Client: The site on my target, bacterial dTDP-4-dehydrorhamnose 3,5-epimerase, mixes aromatic rings and prolines with charged side chains and exposed backbone. How can a nanobody cover the greasy parts while satisfying the polar groups it takes out of water?

The target is: MKYTETPIEGAVIIELEKHEDARGFFARGFCKKEFEEHGLEHEIVQCNFSKSVKKGTLRGMHYQSPPHAEVKMVRCLNGAIYDVIVDIRKDSPTYKQWFGVKLTDKDYKMLYIPKGLAHGFQTLEENSVIFYMVTENYNQQSERGVRWNDPAFDIDWPLSVTEISEKDQAFTDYYE

The starting nanobody is: EVQLVESGGGLVQAGGSLRLSCVASGITLGTRQMAWYRQPPGNERDWVATIQKDKPNYADSVKGRFTVSRDNAKNTLYLQMNSLEPEDTATYYCWDFRSMIWGQGTLVTVSS

Modelled complex:
């Protein structure tokens, strides 16, 4: 797989190395050995699907607090999303910065999201499906969020919001 | 319609400097997150630098040599490139994260 740095410290874009023939292609979607060689966490304990019916659906921004902080690895399997991370690690060189990337069912790009980042996305097509792997089980008590439109981060979302949960709208303003 | 137009590329000797410009229309740069990418010959586009509000970030390969900035009065993003090396040879692109629009690129060739 091809590993490319992003503007956010420790976040990585991972691309397929396709082996093509007349039938289509084969590519590794995950490889523990390669992750170890790149210094990436690889102890996957849970994998999830998320389907959103409407274009412009926004989910986020979510993270789990220590000791249940998670690494998250996100790929789009149908449609397209704008996948966004916010660095809320107070000692990070990229603290309070955000990064967005388009993930599609054409490129199969994966965003590797280190612990301590808040994650969300907006769908760019109807019936978009993501698949993501995490290194920590869901823990309700550790669940945290920052609001998608929080002025502390000033995220540039590509579309108007067409669907968002009450929970995701209700996060209070970010304090340090 | 959003348009990004890069300029300032050219041929330069190793150790030299260039300043690239990206003029935006259809958007106001303001505090918007903008980036520079480059595509070396025969390769994929690589991230070079990002600016969000007033905070820049750089790829490791260009840290200390390149500086990203903007002039909101001119609606223009800049990349100051110092101590250029032959491996900096590429087409340089301006990127807007919100609109997901590329400019057409400007070619930088660094000769030994």
């Amino acid at each position: 797989m091809k590993y490319t740095e992003t503007p956010i410290e420790g976040a990585v874009i991972i691309e397929l190395e396709k082996h093509e023939d007349a039938r289509g292609f084969f590519a590794r979607g995950f490889c523990k050995k390669e992750f170890e060689e790149h210094g990436l966490e690889h102890e996957i304990v849970q994998c999830n699907f998320s389907k959103s019916v409407k274009k412009g659906t926004l989910r986020g921004m979510h993270y789990q607090s220590p000791p249940h902080a998670e690494v998250k690895m996100v790929r789009c399997l149908n449609g397209a999303i704008y996948d966004v991370i916010v660095d809320i690690r107070k000692d990070s060189p990229t603290y309070k910065q955000w990064f967005g990337v388009k993930l599609t069912d054409k490129d199969y790009k994966m965003l590797y999201i280190p612990k301590g980042l808040a994650h969300g996305f907006q769908t760019l097509e109807e019936n978009s499906v993501i698949f993501y792997m995490v290194t920590e089980n869901y823990n309700q008590q550790s669940e945290r969020g920052v609001r998608w439109n929080d002025p502390a981060f000033d995220i540039d979302w590509p579309l108007s919001v067409t669907e968002i949960s009450e929970k995701d709208q209700a996060f209070t303003d970010y304090y340090e | 319609e959003v348009q990004l137009v890069e300029s300032g590329g050219g041929l330069v000797q190793a150790g030299g400097s260039l300043r690239l410009s990206c003029v935006a229309s259809g958007i106001t740069l303001g505090t918007r997150q903008m980036a520079w990418y480059r595509q070396p010959p025969g390769n994929e586009r690589d991230w070079v630098a990002t600016i969000q509000k007033d905070k820049p970030n750089y790829a490791d390969s260009v840290k200390g040599r390149f500086t990203v900035s903007r002039d909101n009065a001119k609606n223009t993003l800049y990349l100051q490139m110092n101590s250029l090396e032959p491996e900096d040879t590429a087409t340089y692109y301006c990127w807007d994260f919100r609109s997901m629009i590329w400019g057409q690129g400007t070619l930088v060739t660094v000769s030994s």

Consultant: At the outset, binder Gln33 in CDR1 and Gln52 in CDR2 hydrogen-bond to the backbone of target Trp98, while CDR3 lies against target Tyr82 and its surroundings. Numbering is sequential along each chain, with no antibody scheme. All structures and outcomes here come from comparing computed models, not from measurements. Each mutant is judged against the parent, the best design so far, and its mutations carry forward only if it does better.

Client: What happens to binding in the N57F, F97N mutant?

Consultant: It is predicted to rise greatly, making this the new parent. In CDR2, Asn57 hydrogen-bonds to target Gln97, whereas Phe57 rests against that residue and target Thr94; binder Thr50 now supplies a hydrogen bond to Gln97. In CDR3, Asn97 gives up the old ring's contact with target Phe99 but keeps the backbone hydrogen bond to Tyr82 and the packing against Trp98. Neither mutation can be credited alone.

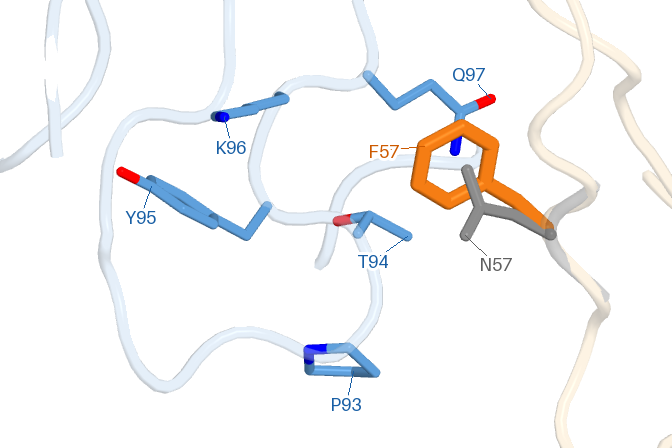
N57F near target Thr94 and Gln97, with the old binder laid onto the new pose; the old side chain is gray, the new one orange and target residues blue. Here and below, any dashes link polar atoms that lie close in one sampled model; the text counts only contacts that most of the models share.

Client: Is the F57L, M100N mutant worse at binding than the parent?

Consultant: Yes, it is predicted to be far worse. The parent's Phe57 covers target Thr94 and Gln97, and its CDR3 Met100 lies against target Tyr82 and Lys102. The mutant has no reliable placement, so I can only infer that shrinking both nonpolar surfaces is costly.

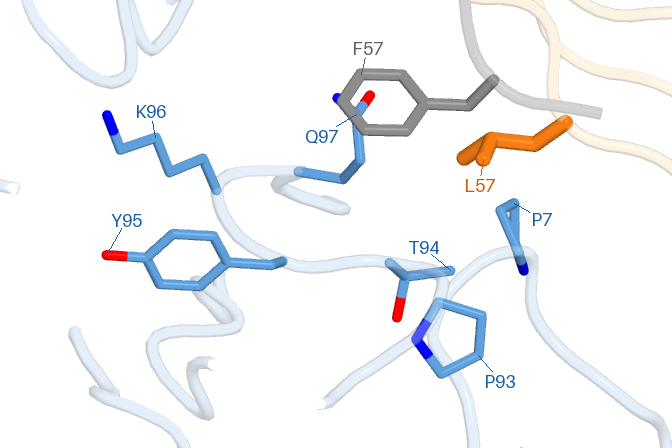
F57L beside target Pro7, Thr94 and Gln97.

Client: Would the T28I, R98G mutant outcompete the parent for the target?

Consultant: Yes, the prediction is that it would, so both mutations stay. Binder position 28, in CDR1, makes no consistent contact either way. In CDR3, Arg98 touches target Asp156 and hydrogen-bonds to the Trp157 backbone, while Gly98 only grazes the surface. However, binder Arg32 now reaches target Asp156, and binder Asn97 adds a hydrogen bond to target Tyr82. Removing bulk may let these residues settle closer, although it also leaves binder Asp96 near the like charge of target Asp156.

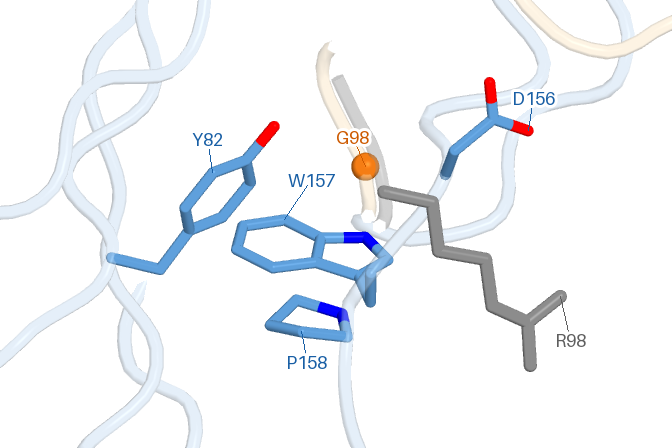
R98G near target Tyr82, Asp156, Trp157 and Pro158.

Client: I'd welcome your opinion on whether K55M with S99Q pushes affinity up or down.

Consultant: Up, as modelled, and this becomes the parent. In CDR2, Lys55 hydrogen-bonds to the backbone of target Tyr95; Met55 instead leans on target Lys96. An uncharged chain plausibly suits that lysine's hydrocarbon stem better than another positive charge does. The close approach of binder Asp96 to target Asp156 also disappears. Binder position 99, in CDR3, has no steady partner before or after.

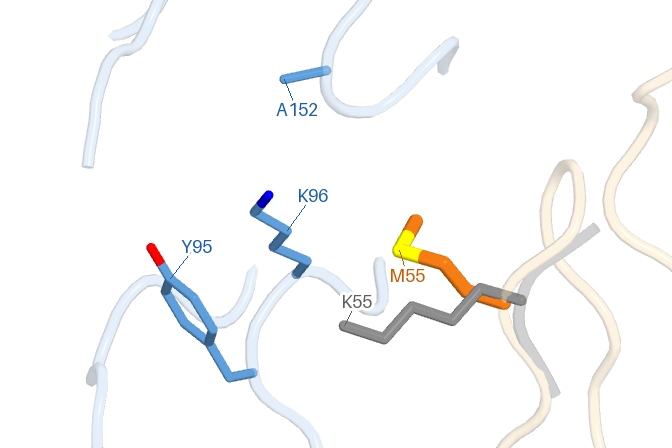
K55M beside target Tyr95, Lys96 and Ala152.

Client: What do N97Q and G98S do to binding?

Consultant: It is expected to fall. Binder Gln97 preserves the asparagine's hydrogen bonds to target Tyr82 and the Gly100 backbone, while its packing shifts from Gly100 to Phe99. Binder Ser98 meets target Asp156, which glycine only brushes. These modest differences don't clearly explain the loss.

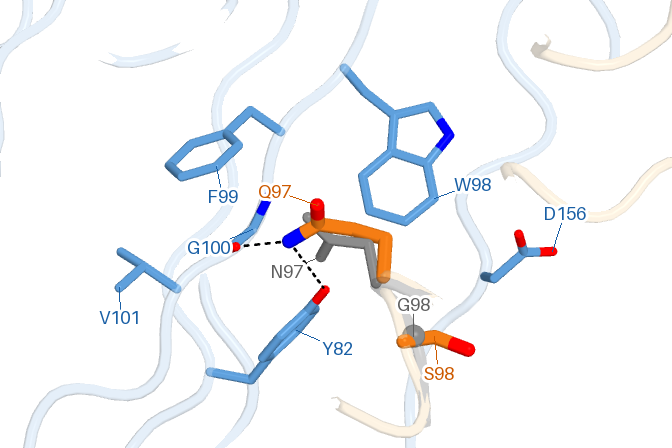
N97Q and G98S near target Tyr82, Phe99, Gly100 and Asp156.

Client: Does the R32N, G98Q mutant bind less well than the parent?

Consultant: Yes, far less well in the prediction. Asn32 loses the arginine's contact with target Asp156, and Gln98 finds no lasting partner. The effects spread: binder Met55 leaves target Lys96, and binder Asn97 loses its backbone hydrogen bond to target Tyr82 and its packing against Gly100.

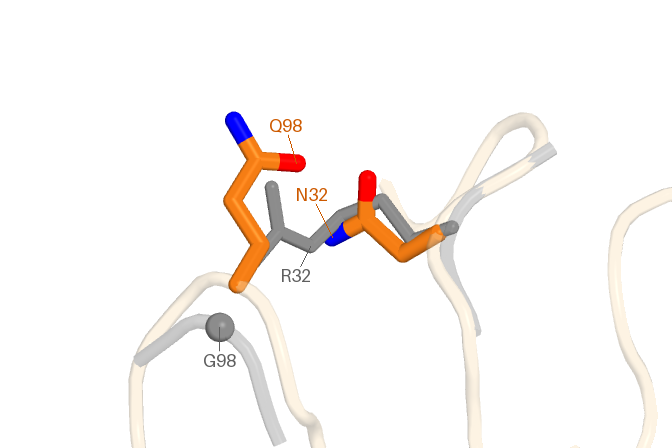
G98Q and R32N, with the old binder laid onto the new pose and no target residue close enough to draw.

Client: Would the K53W, F57Y mutant beat the parent to the target?

Consultant: No, it is predicted to lose badly, and its position is uncertain. The parent's Lys53, in CDR2, forms a salt bridge with target Asp154 and a hydrogen bond to the Pro151 backbone. Tryptophan cannot supply that charge. Tyr57 adds a hydroxyl to the ring that covers target Thr94 and Gln97, which may also contribute.

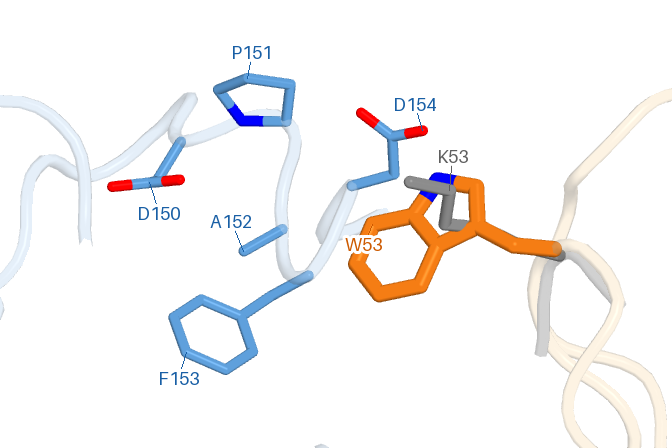
K53W near target Pro151 and Asp154, with the mutant laid onto the parent's pose.

Client: Which way do you think Q52E with F57N moves affinity?

Consultant: Sharply down, by the prediction, with no trustworthy pose. The parent's Gln52 hydrogen-bonds to the backbone of target Lys96, Trp98 and Phe153. Glutamate has a similar shape, but its charged side chain cannot donate hydrogen bonds, a likely handicap here. Asn57 also removes the ring lying against target Thr94 and Gln97.

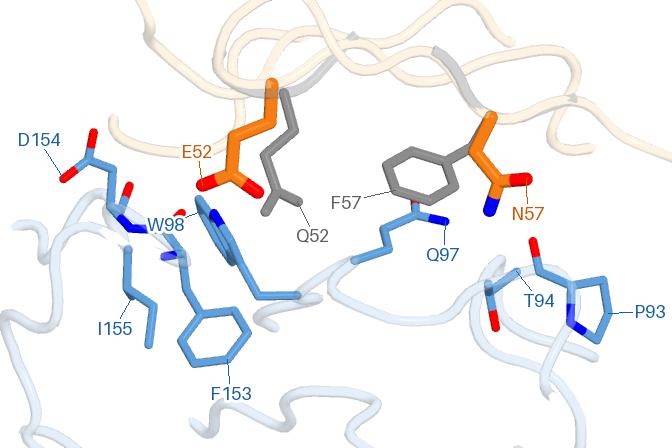
Q52E and F57N near target Thr94, Gln97, Trp98 and Phe153, laid onto the parent's pose.

Client: What happens to binding with Q33Y and Q52W?

Consultant: Predicted binding drops steeply. Both parent glutamines lie against target Trp98 and hydrogen-bond to its backbone. Large rings probably cannot reproduce that close polar fit, though the mutant's placement is too uncertain to show what they do instead.

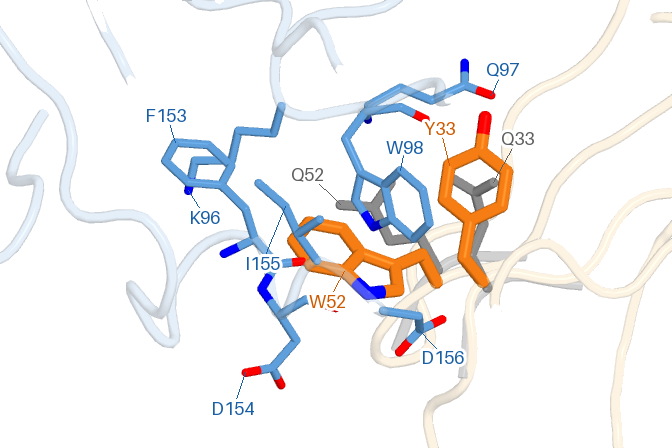
Q52W and Q33Y near target Trp98, Phe153 and Asp156, laid onto the parent's pose.

Client: Is the F57I, N97Q mutant a weaker binder than the parent?

Consultant: Yes, much weaker as computed. Ile57 still touches target Thr94 and Gln97 and adds Pro7, but binder Thr50 and Met55 lose their hold on target Gln97 and Lys96. The binder's new Gln97 keeps its backbone hydrogen bond to target Tyr82 but loses the side-chain one. Keeping local packing does not seem enough when the neighbours slip.

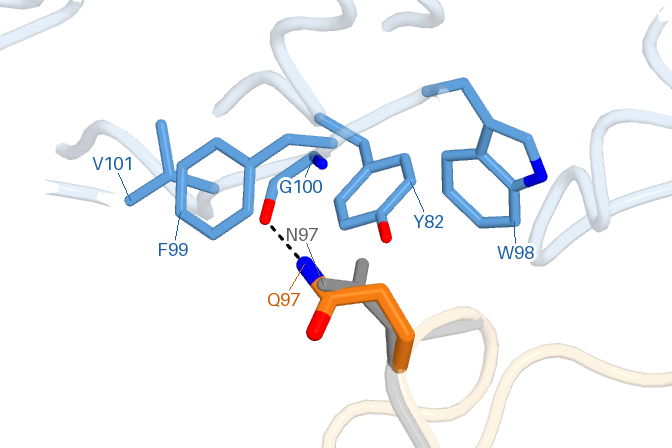
N97Q beside target Tyr82, Trp98, Phe99 and Gly100.

Client: Could the G98L, M100R mutant outcompete the parent?

Consultant: No, it is expected to lose by a wide margin. Leu98 makes fuller contact than glycine with target Asp156 through Pro158, yet binder Arg32 leaves Asp156 and binder Asn97 loses contacts with target Tyr82 and Trp98. Arg100 keeps the methionine's contact with target Lys102, but abandons Tyr82 and approaches target Lys109. Crowding and charge repulsion are both plausible causes.

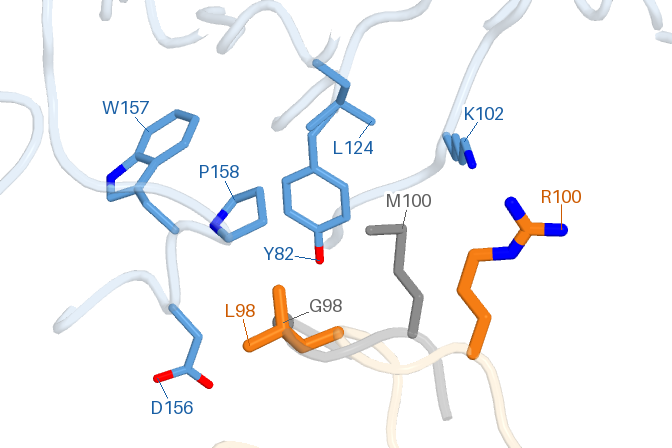
G98L and M100R near target Tyr82, Lys102, Asp156 and Pro158.

Client: In your view, do R32P and F57L raise or lower affinity?

Consultant: They lower predicted affinity greatly, leaving no dependable pose. The parent's Arg32 rests on target Asp156, and its Phe57 on target Thr94 and Gln97. Proline lacks arginine's reach and may distort CDR1, while leucine lacks the ring's flat face.

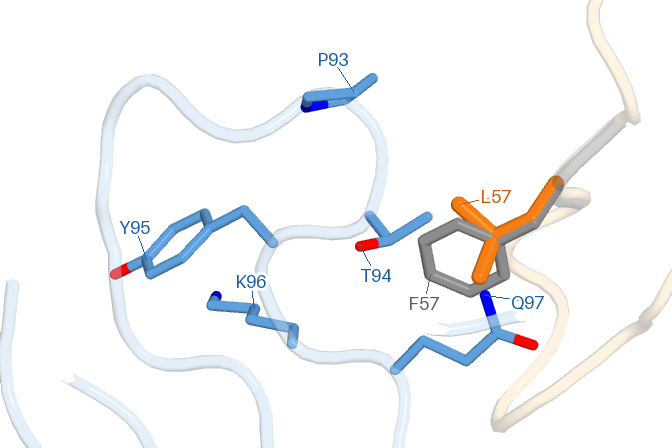
F57L near target Thr94 and Gln97, laid onto the parent's pose.

Client: How does binding respond to Q33G with N97T?

Consultant: It falls heavily in the model, and no clear arrangement emerges. Gly33 removes the side chain that engages target Trp98. Thr97 is polar, but shorter than asparagine and branched near the backbone, so it may fail to bridge target Tyr82 and Gly100.

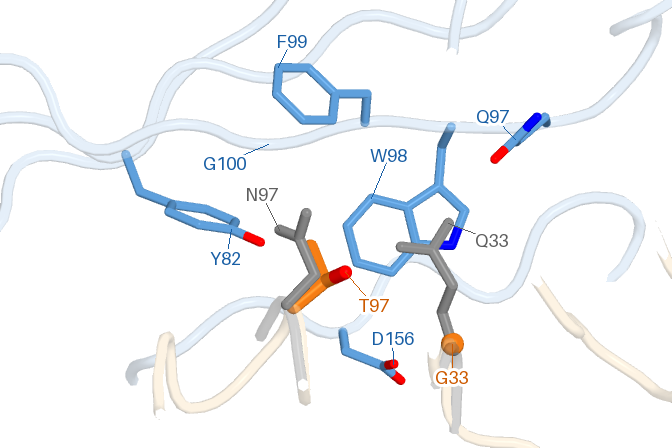
N97T and Q33G near target Tyr82, Trp98 and Gly100, laid onto the parent's pose.

Client: Is the K53R, F57Q mutant worse at binding than the parent?

Consultant: Yes, it is predicted to be worse. Arg53 hydrogen-bonds to the backbone of target Pro151 and Ala152 but loses the lysine's salt bridge to Asp154, so equal charge does not guarantee equal pairing. Gln57 retains the ring's packing partners and adds a hydrogen bond to the backbone of target Pro93. Elsewhere, binder Thr31 gains a hydrogen bond to target Asp154, but binder Thr50 leaves target Gln97, and binder Glu44 nears the like charge of target Glu15.

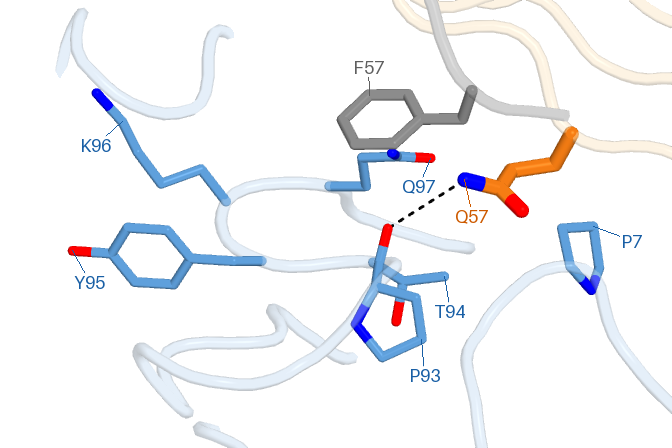
F57Q beside target Pro93, Thr94 and Gln97.

Client: Would the Q52M, N97I mutant win out over the parent?

Consultant: No, it is predicted to trail far behind, without a convincing pose. The parent's Gln52 and Asn97 both hydrogen-bond to target backbone, including Trp98 and Gly100 respectively. Nonpolar replacements would probably cover those groups without compensating them for the water they lose.

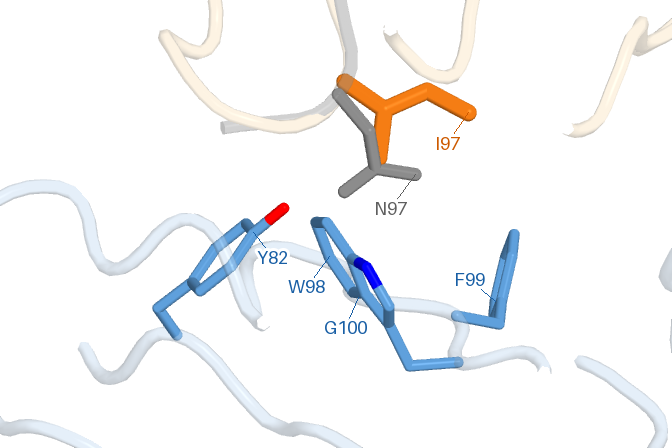
N97I near target Tyr82, Trp98, Phe99 and Gly100.

Client: What is your opinion of Q52T with K53W: affinity up or down?

Consultant: Far down, as computed, and the binder cannot be placed reliably. Thr52 is probably too short to link the backbones of target Trp98 and Phe153 as glutamine does. Trp53 again removes the charge that pairs with target Asp154.

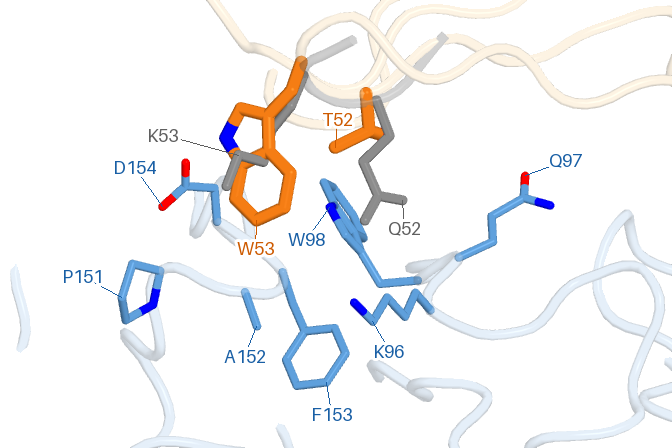
K53W and Q52T near target Trp98, Phe153 and Asp154, laid onto the parent's pose.

Client: What becomes of binding in the F57I, G98D mutant?

Consultant: It is expected to weaken greatly. Ile57 replaces the ring over target Thr94 and Gln97, and Asp98 puts a negative charge where glycine skims target Asp156. Repulsion is a reasonable guess, but there is no settled pose to support it.

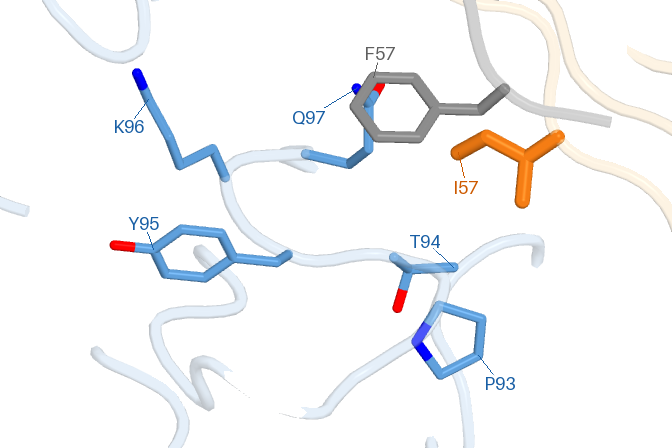
F57I beside target Thr94, Lys96 and Gln97.

Client: Does the F57N, N97F mutant bind worse than the parent?

Consultant: Yes, far worse in the prediction. This restores the starting residues at both positions. Asn57 hydrogen-bonds to the backbone of target Pro7 instead of covering Thr94 and Gln97, and binder Thr50 loses target Gln97. Phe97 regains contact with target Phe99 but forfeits the asparagine's side-chain hydrogen bonds to Tyr82 and Gly100. The pair still appears to matter in this altered background.

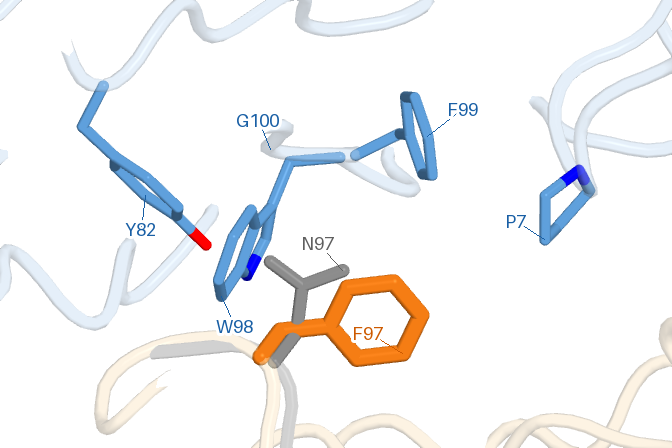
N97F near target Tyr82, Trp98, Phe99 and Gly100.

Client: Which design comes out best overall?

Consultant: The one carrying T28I, K55M, N57F, F97N, R98G and S99Q. It is predicted to bind far better than the start, with a confidently modelled interface.

Its sequence is: EVQLVESGGGLVQAGGSLRLSCVASGIILGTRQMAWYRQPPGNERDWVATIQKDMPFYADSVKGRFTVSRDNAKNTLYLQMNSLEPEDTATYYCWDNGQMIWGQGTLVTVSS

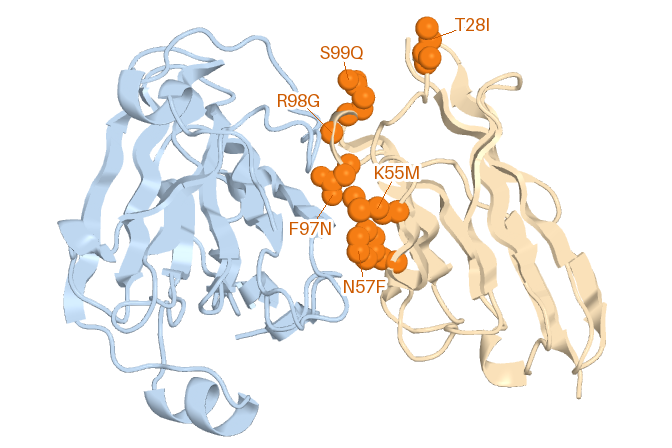
The whole final complex, with the target pale blue, the binder pale orange and side chains that differ from the start as orange spheres.

Client: So what does this target want from a binder?

Consultant: The predictions favor a core of neutral amides that hydrogen-bond to exposed target backbone. Binder Gln33 and Gln52 do this around target Trp98, and binder Asn97 links target Gly100 with the Tyr82 side chain.

Around that core, they favor nonpolar packing: binder Phe57 on target Thr94 and Gln97, Met55 on target Lys96, Met100 on target Tyr82 and Lys102, and framework Trp47 on target Pro7. Binder Lys53 and Glu44 form salt bridges with target Asp154 and Lys2 respectively, Thr50 hydrogen-bonds to target Gln97, and Arg32 rests on target Asp156. Glycine is preferred at binder position 98, apparently because it leaves room for its neighbours.

The predictions disfavor replacing the core amides with aromatic, aliphatic or shorter residues, adding a side chain at binder position 98, and bringing like charges together. Even mutants with conservative swaps such as K53R, F57Y or N97Q fare worse. Because the mutations all come in pairs, these single-position preferences are inferences, and binder Ile28 and Gln99 may simply be passengers.